A nanobody against the RutC family protein BUsg_359

The starting design is a nanobody of 121 residues that finds no dependable seat on its target, the RutC family protein BUsg_359 from Buchnera aphidicola subsp. Schizaphis graminum. All structures and outcomes here are computed predictions, untested by experiment.

Target sequence: MNVIVNTENAPKPIGPYSQAIKNENFLIISGQIPIDVKSGKIPNNISEQTYIVLKNIKSIIIASKYTIQDIIKITVFTTNLEKIHIINEIYEKFFIDNKSSFPTRSCIEVQKLPKNVKIEMEAMAFKK

Starting nanobody: QVQLQESGGGLVQPGGSLRLSCAASGGTSDFVYESWVRQAPGEGREWVSSILRPGNLIFYADSVKGRFTIARDNVKNTLYLLMDSLKSDDTAVYYCAKEGAGEETDDEDHWGQGTQVTVSS

Here is the predicted structure of the unmutated complex.
């Protein structure tokens, strides 16, 4: 049924949620914030934050026995949508480097995110 | 307070090479994302190449991959773009842009004034 995914290669939950849940063919990944697992720190610029968020998602994908190609939806939350061009450059390279087409995506500007980060992403993956 | 100065542009024949430089002065020089962006007359800006500090990740646009090389000299705090096999389509003003690692704000993009590259056919 529902399988809780918990890897040390991604940040531990900072609240009452699971890193991800697998059920049958679906994997749903909780919103990742740009905590660097090795240092425990959050960089203050949006470029480095975008990179780390995607890295954290990848760690959970791998721990779940999924691939980046299995991602079907990303939702991007940012406090500064005017930086979308920088977010897109890093995002695009991430999927290209992982031999993946782009999943569906929503991108939304919000007032505030946990730990006052500038970007957060959640993901949904599917495989038969 | 940070000031970026591009240089190395000029007129070159198709197939030629140029090396662009972007020197940083004033203020902090702790940059985490450094880019070259170009703009041809009457066109929007086109991203060309970037270096991201974590992992020393290097990115290239498809239009320049294999022909352009981005590099950084940490001692001189200078960003370079080595452009080989230049085509007329590469004619543009080339800008250097850098995002600092400073606390408090991620909105401080620093831009230079640009340097003109003209590839005459």
């Amino acid at each position: 049924m529902n399988v809780i995914v918990n890897t040390e290669n991604a940040p531990k939950p900072i609240g009452p949620y699971s890193q991800a849940i697998k059920n049958e063919n679906f994997l749903i990944i909780s919103g990742q914030i740009p905590i660097d697992v090795k240092s425990g720190k959050i960089p203050n610029n949006i470029s480095e934050q975008t990179y780390i968020v995607l890295k954290n998602i990848k760690s959970i994908i791998i721990a779940s026995k999924y691939t980046i190609q299995d991602i079907i939806k990303i939702t991007v939350f940012t406090t500064n949508l005017e930086k979308i061009h920088i977010i897109n450059e890093i995002y695009e390279k991430f999927f290209i480097d992982n031999k993946s087409s782009f999943p569906t995506r929503s991108c939304i500007e919000v007032q505030k995110l946990p730990k006052n980060v500038k970007i957060e992403m959640e993901a949904m993956a599917f495989k038969k | 307070q940070v000031q970026l100065q591009e240089s190395g542009g000029g007129l070159v024949q198709p197939g030629g090479s140029l090396r662009l430089s972007c020197a940083a002065s004033g203020g902090t020089s702790d940059f985490v994302y450094e880019s070259w962006v170009r703009q041809a007359p009457g066109e929007g800006r086109e991203w060309v190449s970037s270096i991201l500090r974590p992992g020393n990740l290097i990115f290239y646009a498809d239009s320049v991959k294999g022909r352009f090389t981005i590099a950084r000299d940490n001692v001189k705090n200078t960003l370079y773009l080595l452009m080989d096999s230049l085509k007329s389509d590469d004619t543009a003003v080339y800008y250097c842009a850098k995002e600092g690692a400073g606390e408090e704000t991620d909105d401080e993009d620093h831009w230079g004034q640009g340097t003109q590259v003209t590839v005459s056919s």

Residues are numbered sequentially along each chain, not by an antibody convention. Every mutation lies in one of the nanobody's recognition loops, CDR1, CDR2 or CDR3, and residues belong to the nanobody unless assigned to the target. Each variant is made from, and compared with, the best design so far, called the reference.

The first variant changes isoleucine 58 to aspartate in CDR2 and aspartate 107 to leucine in CDR3. The predicted effect is a looser hold on the target. Neither design can be placed reliably, so contacts offer no explanation, and the starting design remains the reference.

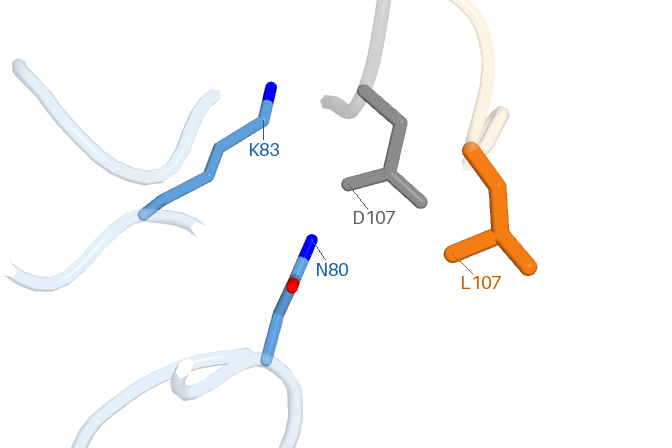
Aspartate 107 to leucine, with the old side chain in gray, the new one in orange and target residues Asn80 and Lys83 in blue. Throughout, dashed lines are the polar contacts of just the one model drawn; some don't hold up in repeat predictions, and the text doesn't count them.

Taken together, phenylalanine 31 to tyrosine in CDR1 and proline 54 to isoleucine in CDR2 are predicted to tighten binding. The nanobody now adopts a definite pose, with Ile54 against Glu48, Tyr51 and Ile52 of a target helix, while Tyr31 makes no consistent contact. A branched hydrocarbon suits this largely nonpolar patch, although the two mutations cannot be credited separately. Both are carried forward.

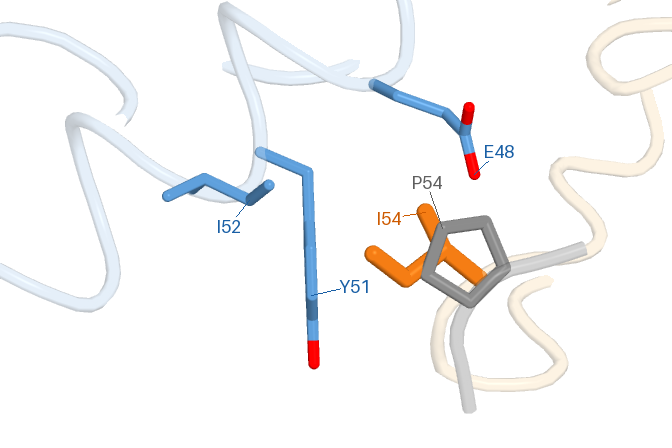
Proline 54 to isoleucine, with target residues Glu48, Tyr51 and Ile52.

With valine 32 changed to glycine in CDR1, the interface is expected to become stronger. Valine rests against target Asn45 and Glu48, whereas glycine only grazes these and target Ser47. Tyr33 trades its hydrogen bond to target Glu89 for packing there, Glu99 reaches target Ile86, and the Gly102 backbone bonds to target Lys118. Tyr33 also stops packing against target Ser47, and framework Trp47 loses its bond to target Glu89. Removing the side chain plausibly lets the loops settle better. This variant becomes the reference.

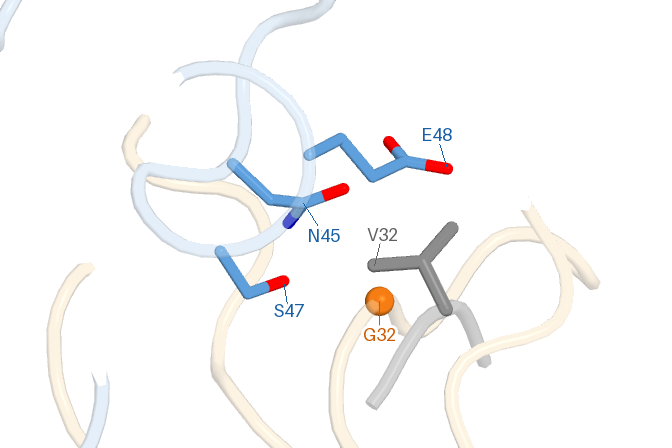
Valine 32 to glycine, with target residues Asn45, Ser47 and Glu48.

The nanobody bearing isoleucine 54 to histidine and, in CDR3, glutamate 103 to asparagine is predicted to engage the target less tightly than the reference. His54 hydrogen-bonds to target Glu48 but leaves target Tyr51 and Ile52, and Asn103 loses a faint contact with target Asn44. The polar bond may be poor compensation for the nonpolar surface left uncovered. Neither mutation is kept.

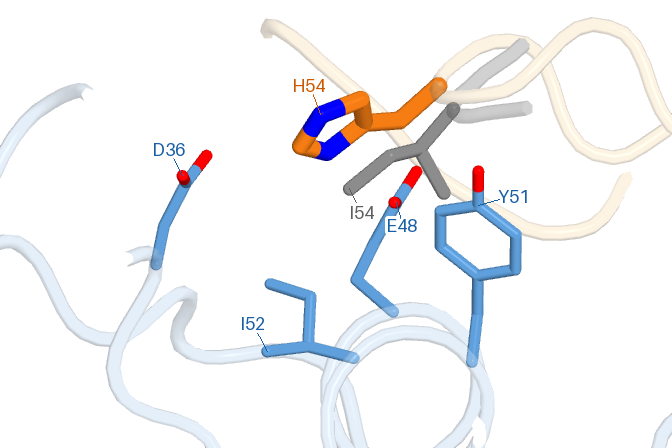
Isoleucine 54 to histidine, with target residues Asp36, Glu48, Tyr51 and Ile52.

Another variant changes aspartate 30 to asparagine in CDR1 and isoleucine 54 to glutamine. The modelled hold is looser. Asn30 removes a negative charge close to target Glu48, which ought to help, and Gln54 meets the same target residues as isoleucine. An amide may suit that patch less well, however, and CDR3 loses both Glu99's packing against target Ile86 and the Asp107 backbone bond to target Lys83. The reference stands.

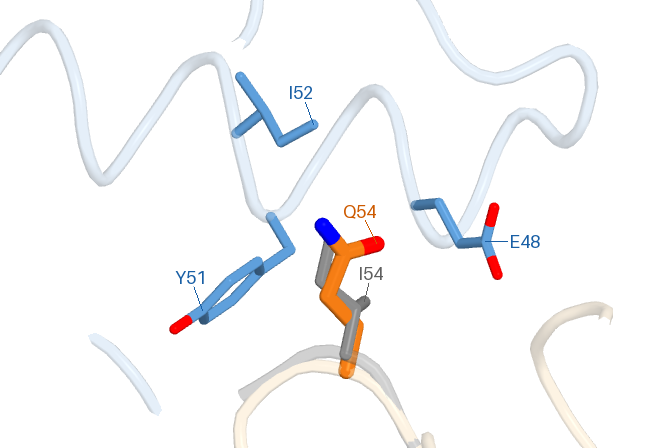
Isoleucine 54 to glutamine, with target residues Glu48, Tyr51 and Ile52.

Taken alone, tyrosine 33 to serine in CDR1 is predicted to weaken binding. Tyr33 lies against target Ile86 and Glu89 while its backbone bonds to target Ser47; serine keeps only the Ile86 contact. Leu57 and Phe59 also lose their packing against target Lys93 and Glu89, respectively. The large ring appears to brace the nanobody across two helical stretches of the target, and it stays.

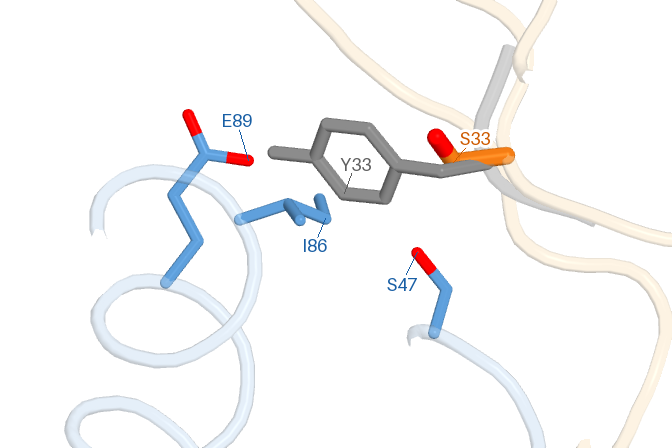
Tyrosine 33 to serine, with target residues Ser47, Ile86 and Glu89.

Under glutamate 99 to glutamine and aspartate 107 to glutamate, both in CDR3, the computed interface becomes weaker. Glu99 hydrogen-bonds to the backbone of target Ile46 and Ser47 and to the Ser47 side chain, an arrangement typical of a carboxylate capping the start of a helix. Gln99 keeps the Ser47 bonds but loses target Ile46 and Ile86, while Glu107 gives up the backbone bond to target Lys83. Either mutation could be responsible, and both are dropped.

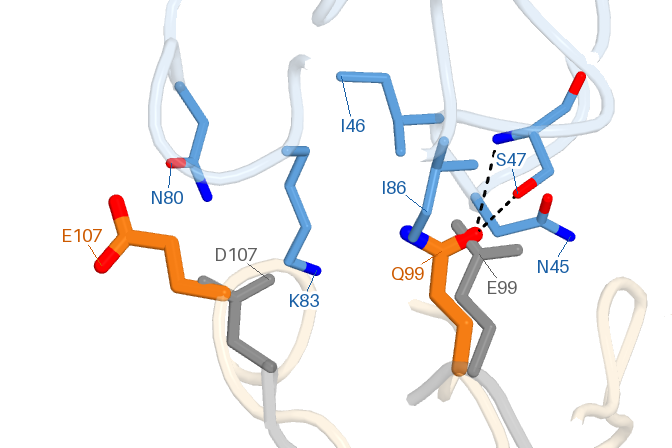
Glutamate 99 to glutamine and aspartate 107 to glutamate, with target residues Ile46, Ser47, Lys83 and Ile86.

The nanobody bearing glycine 55 to valine in CDR2 is expected to engage the target less tightly than the reference. Valine makes fuller contact with target Tyr51, which glycine only brushes, but Leu52 comes away from target Ser47 and Ile90, and Tyr33 from target Glu89. The added bulk seems to gain a local contact by displacing others. Glycine is retained.

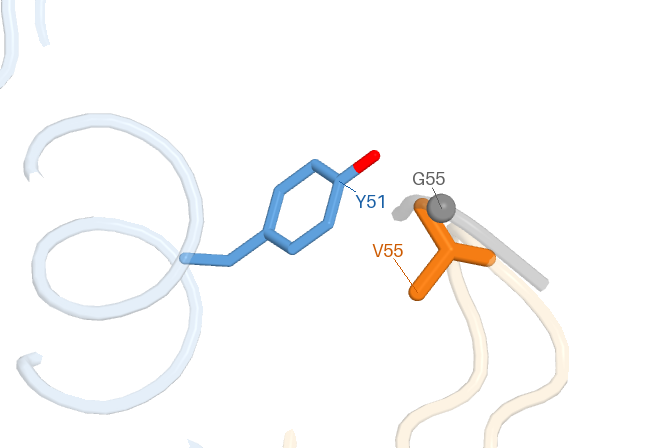
Glycine 55 to valine, with target residue Tyr51.

The next variant changes alanine 101 to serine and glycine 102 to glutamine in CDR3. The predicted hold is about the same. Ser101 skims target Asn44 and Asn45 as alanine does, and Gln102 replaces the backbone bond to target Lys118 with packing. New CDR1 contacts with target Asn45 and Glu48 may offset packing lost at target Ile86 and Glu89. The reference is unchanged.

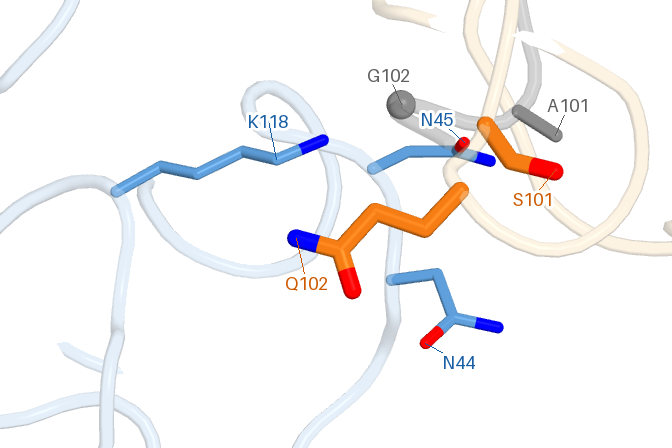
Glycine 102 to glutamine and alanine 101 to serine, with target residues Asn44, Asn45 and Lys118.

Taken together, isoleucine 54 to tyrosine and glycine 102 to tyrosine are predicted to loosen binding. Tyr54 keeps isoleucine's partners and adds a hydrogen bond to target Asp36, while Tyr102 leans on target Lys118 without the backbone bond. Meanwhile Leu52, Leu57 and Phe59 lose packing against target Ile90, Lys93 and Glu89, respectively, suggesting that one or both rings shift CDR2 on that helix. Neither is adopted.

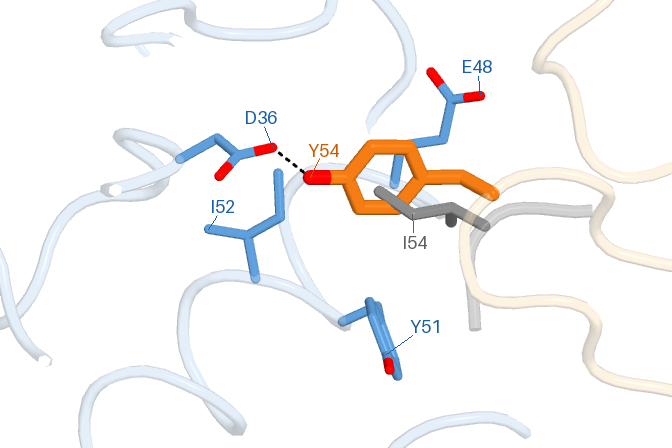
Isoleucine 54 to tyrosine, with target residues Asp36, Glu48, Tyr51 and Ile52.

Under isoleucine 54 to phenylalanine and glutamate 99 to serine, the interface is expected to become far weaker. The nanobody no longer has a reliable placement, so there are no new contacts to interpret. Serine is probably too short to reproduce glutamate's bonds to target Ile46 and Ser47, though the phenylalanine may contribute too. The pair is discarded.

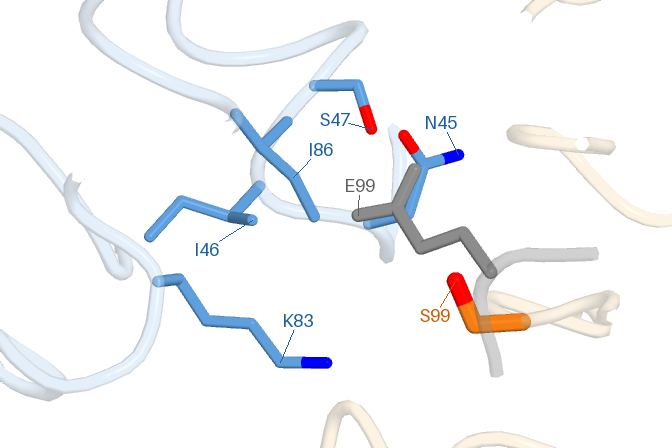
Glutamate 99 to serine, with target residues Asn45, Ile46, Ser47 and Ile86.

The nanobody bearing glutamate 99 to leucine and alanine 101 to tyrosine is modelled as engaging the target less tightly than the reference. Leucine's side chain cannot hydrogen-bond to target Ile46 or Ser47 and only grazes target Ile86, while Tyr101 scarcely reaches target Asn45. Asp30 gains bonds to target Asn44, but Tyr33 and Phe59 lose packing. The result fits a need for a carboxylate at position 99, without isolating it, and the reference stands.

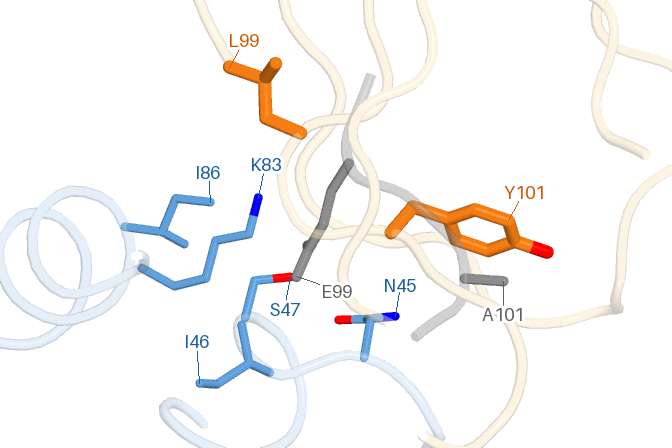
Glutamate 99 to leucine and alanine 101 to tyrosine, with target residues Asn45, Ile46, Ser47 and Ile86.

A further variant changes tyrosine 31 to leucine and aspartate 107 to tyrosine. The computed hold is looser. Both residues gain contacts: Leu31 meets target Glu48 through packing and a backbone bond, and Tyr107 lies against target Lys83 and Lys118 with its backbone bond intact. The cost may lie elsewhere, since Tyr33, Phe59 and Glu99 lose contacts with target Glu89, Ile90 and Ile46, respectively. Neither mutation is kept.

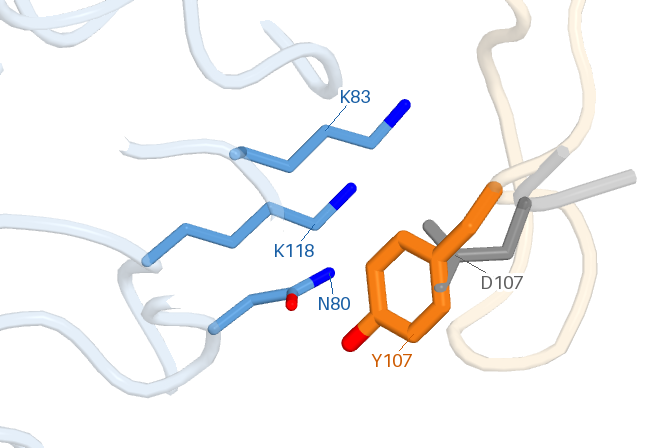
Aspartate 107 to tyrosine, with target residues Asn80, Lys83 and Lys118.

Taken alone, glycine 55 to methionine is predicted to make binding far weaker. Where glycine sits lightly beside target Tyr51, methionine leaves the nanobody without a settled pose. Along with the valine result, this suggests that the position has little room, or needs a backbone shape that glycine adopts most easily. Glycine again stays.

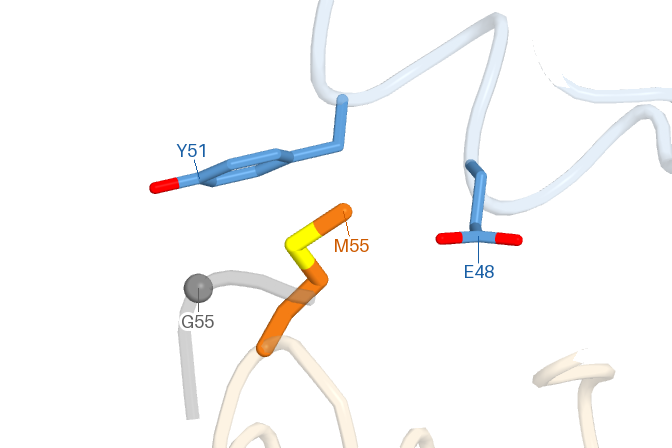
Glycine 55 to methionine, with target residues Glu48 and Tyr51.

Under glutamate 103 to histidine and aspartate 107 to tyrosine, the predicted interface stays about as strong. His103 exchanges a glancing contact with target Asn44 for packing against target Lys118, whose bond to the nanobody backbone passes from Gly102 to Ala101. Tyr107 loses the bond to target Lys83 and this time finds no steady partner. Gains and losses appear to cancel, and the reference remains.

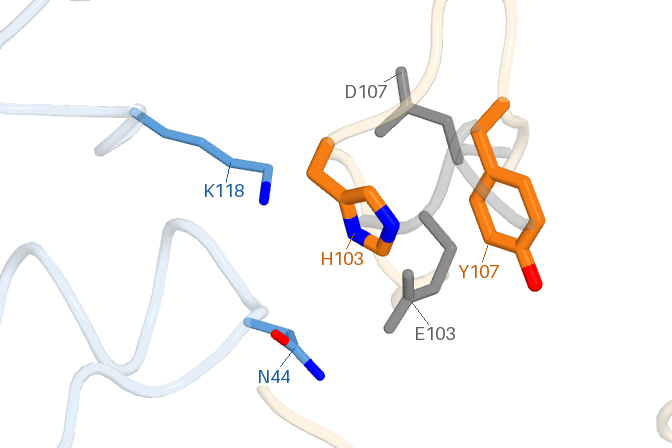
Glutamate 103 to histidine and aspartate 107 to tyrosine, with the old nanobody laid onto the new pose beside target residues Asn44 and Lys118.

The nanobody bearing leucine 52 to histidine in CDR2 and glycine 100 to phenylalanine in CDR3 is expected to engage the target far less tightly. In the reference, Leu52 rests on target Ser47 and Ile90, and Gly100 just reaches target Asn45; the variant cannot be positioned with confidence. A polar ring at 52 or crowding at 100 could each be the cause. Both mutations are set aside.

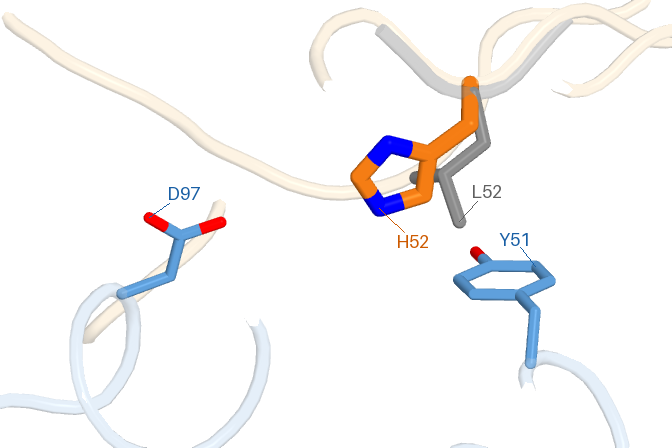
Leucine 52 to histidine, with the old nanobody laid onto the new pose beside target residues Tyr51 and Asp97.

Another variant changes tyrosine 31 to serine and, in CDR2, phenylalanine 59 to tryptophan. The predicted hold is tighter. Ser31 stays peripheral, brushing target Glu48 as well as Asn45. Trp59 covers target Glu89, Ile90 and Lys93 as phenylalanine does, and the adjacent Ile58 backbone gains a hydrogen bond to that lysine. The broader ring may fit the helix better, though the smaller residue at 31 could also help. Both mutations are carried forward.

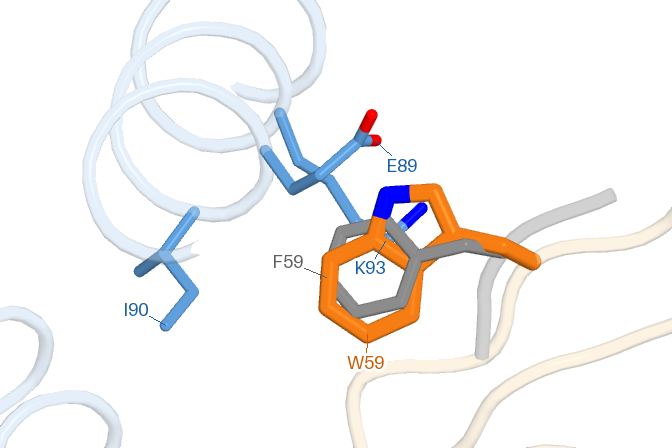
Phenylalanine 59 to tryptophan, with target residues Glu89, Ile90 and Lys93.

This variant is the best overall, differing from the start by Ser31, Gly32, Ile54 and Trp59. It is predicted to bind far better than the starting design, with moderate confidence in the modelled interface.

Final nanobody: QVQLQESGGGLVQPGGSLRLSCAASGGTSDSGYESWVRQAPGEGREWVSSILRIGNLIWYADSVKGRFTIARDNVKNTLYLLMDSLKSDDTAVYYCAKEGAGEETDDEDHWGQGTQVTVSS

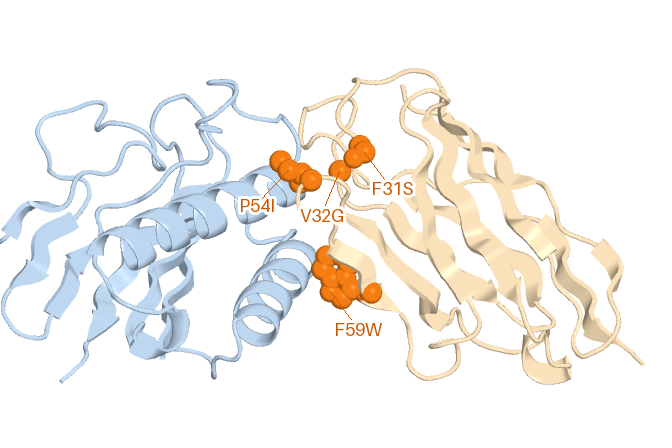
The whole final complex, with the target in pale blue, the nanobody in pale orange and the side chains that differ from the start as orange spheres.

The predictions favor a binder that lays nonpolar and aromatic side chains across two helical stretches of this target. Ile54 covers target Glu48, Tyr51 and Ile52, Trp59 covers target Glu89, Ile90 and Lys93, and Tyr33, Leu52 and Leu57 span the two stretches. They also favor a carboxylate at position 99 to bond with target Ile46 and Ser47. CDR3 adds backbone bonds from Ala101 to target Lys118 and from Asp107 to target Lys83, which also forms a salt bridge with Asp109.

Single mutations give the clearest guidance: the predictions prefer glycine to valine at 32, tyrosine to serine at 33, and glycine to either larger residue tried at 55. They also disfavor polar or aromatic replacements for Ile54 and uncharged ones for Glu99, although each of those comes with a second mutation. Above all, they weigh against gaining a local contact at the expense of the packing along the target's helices.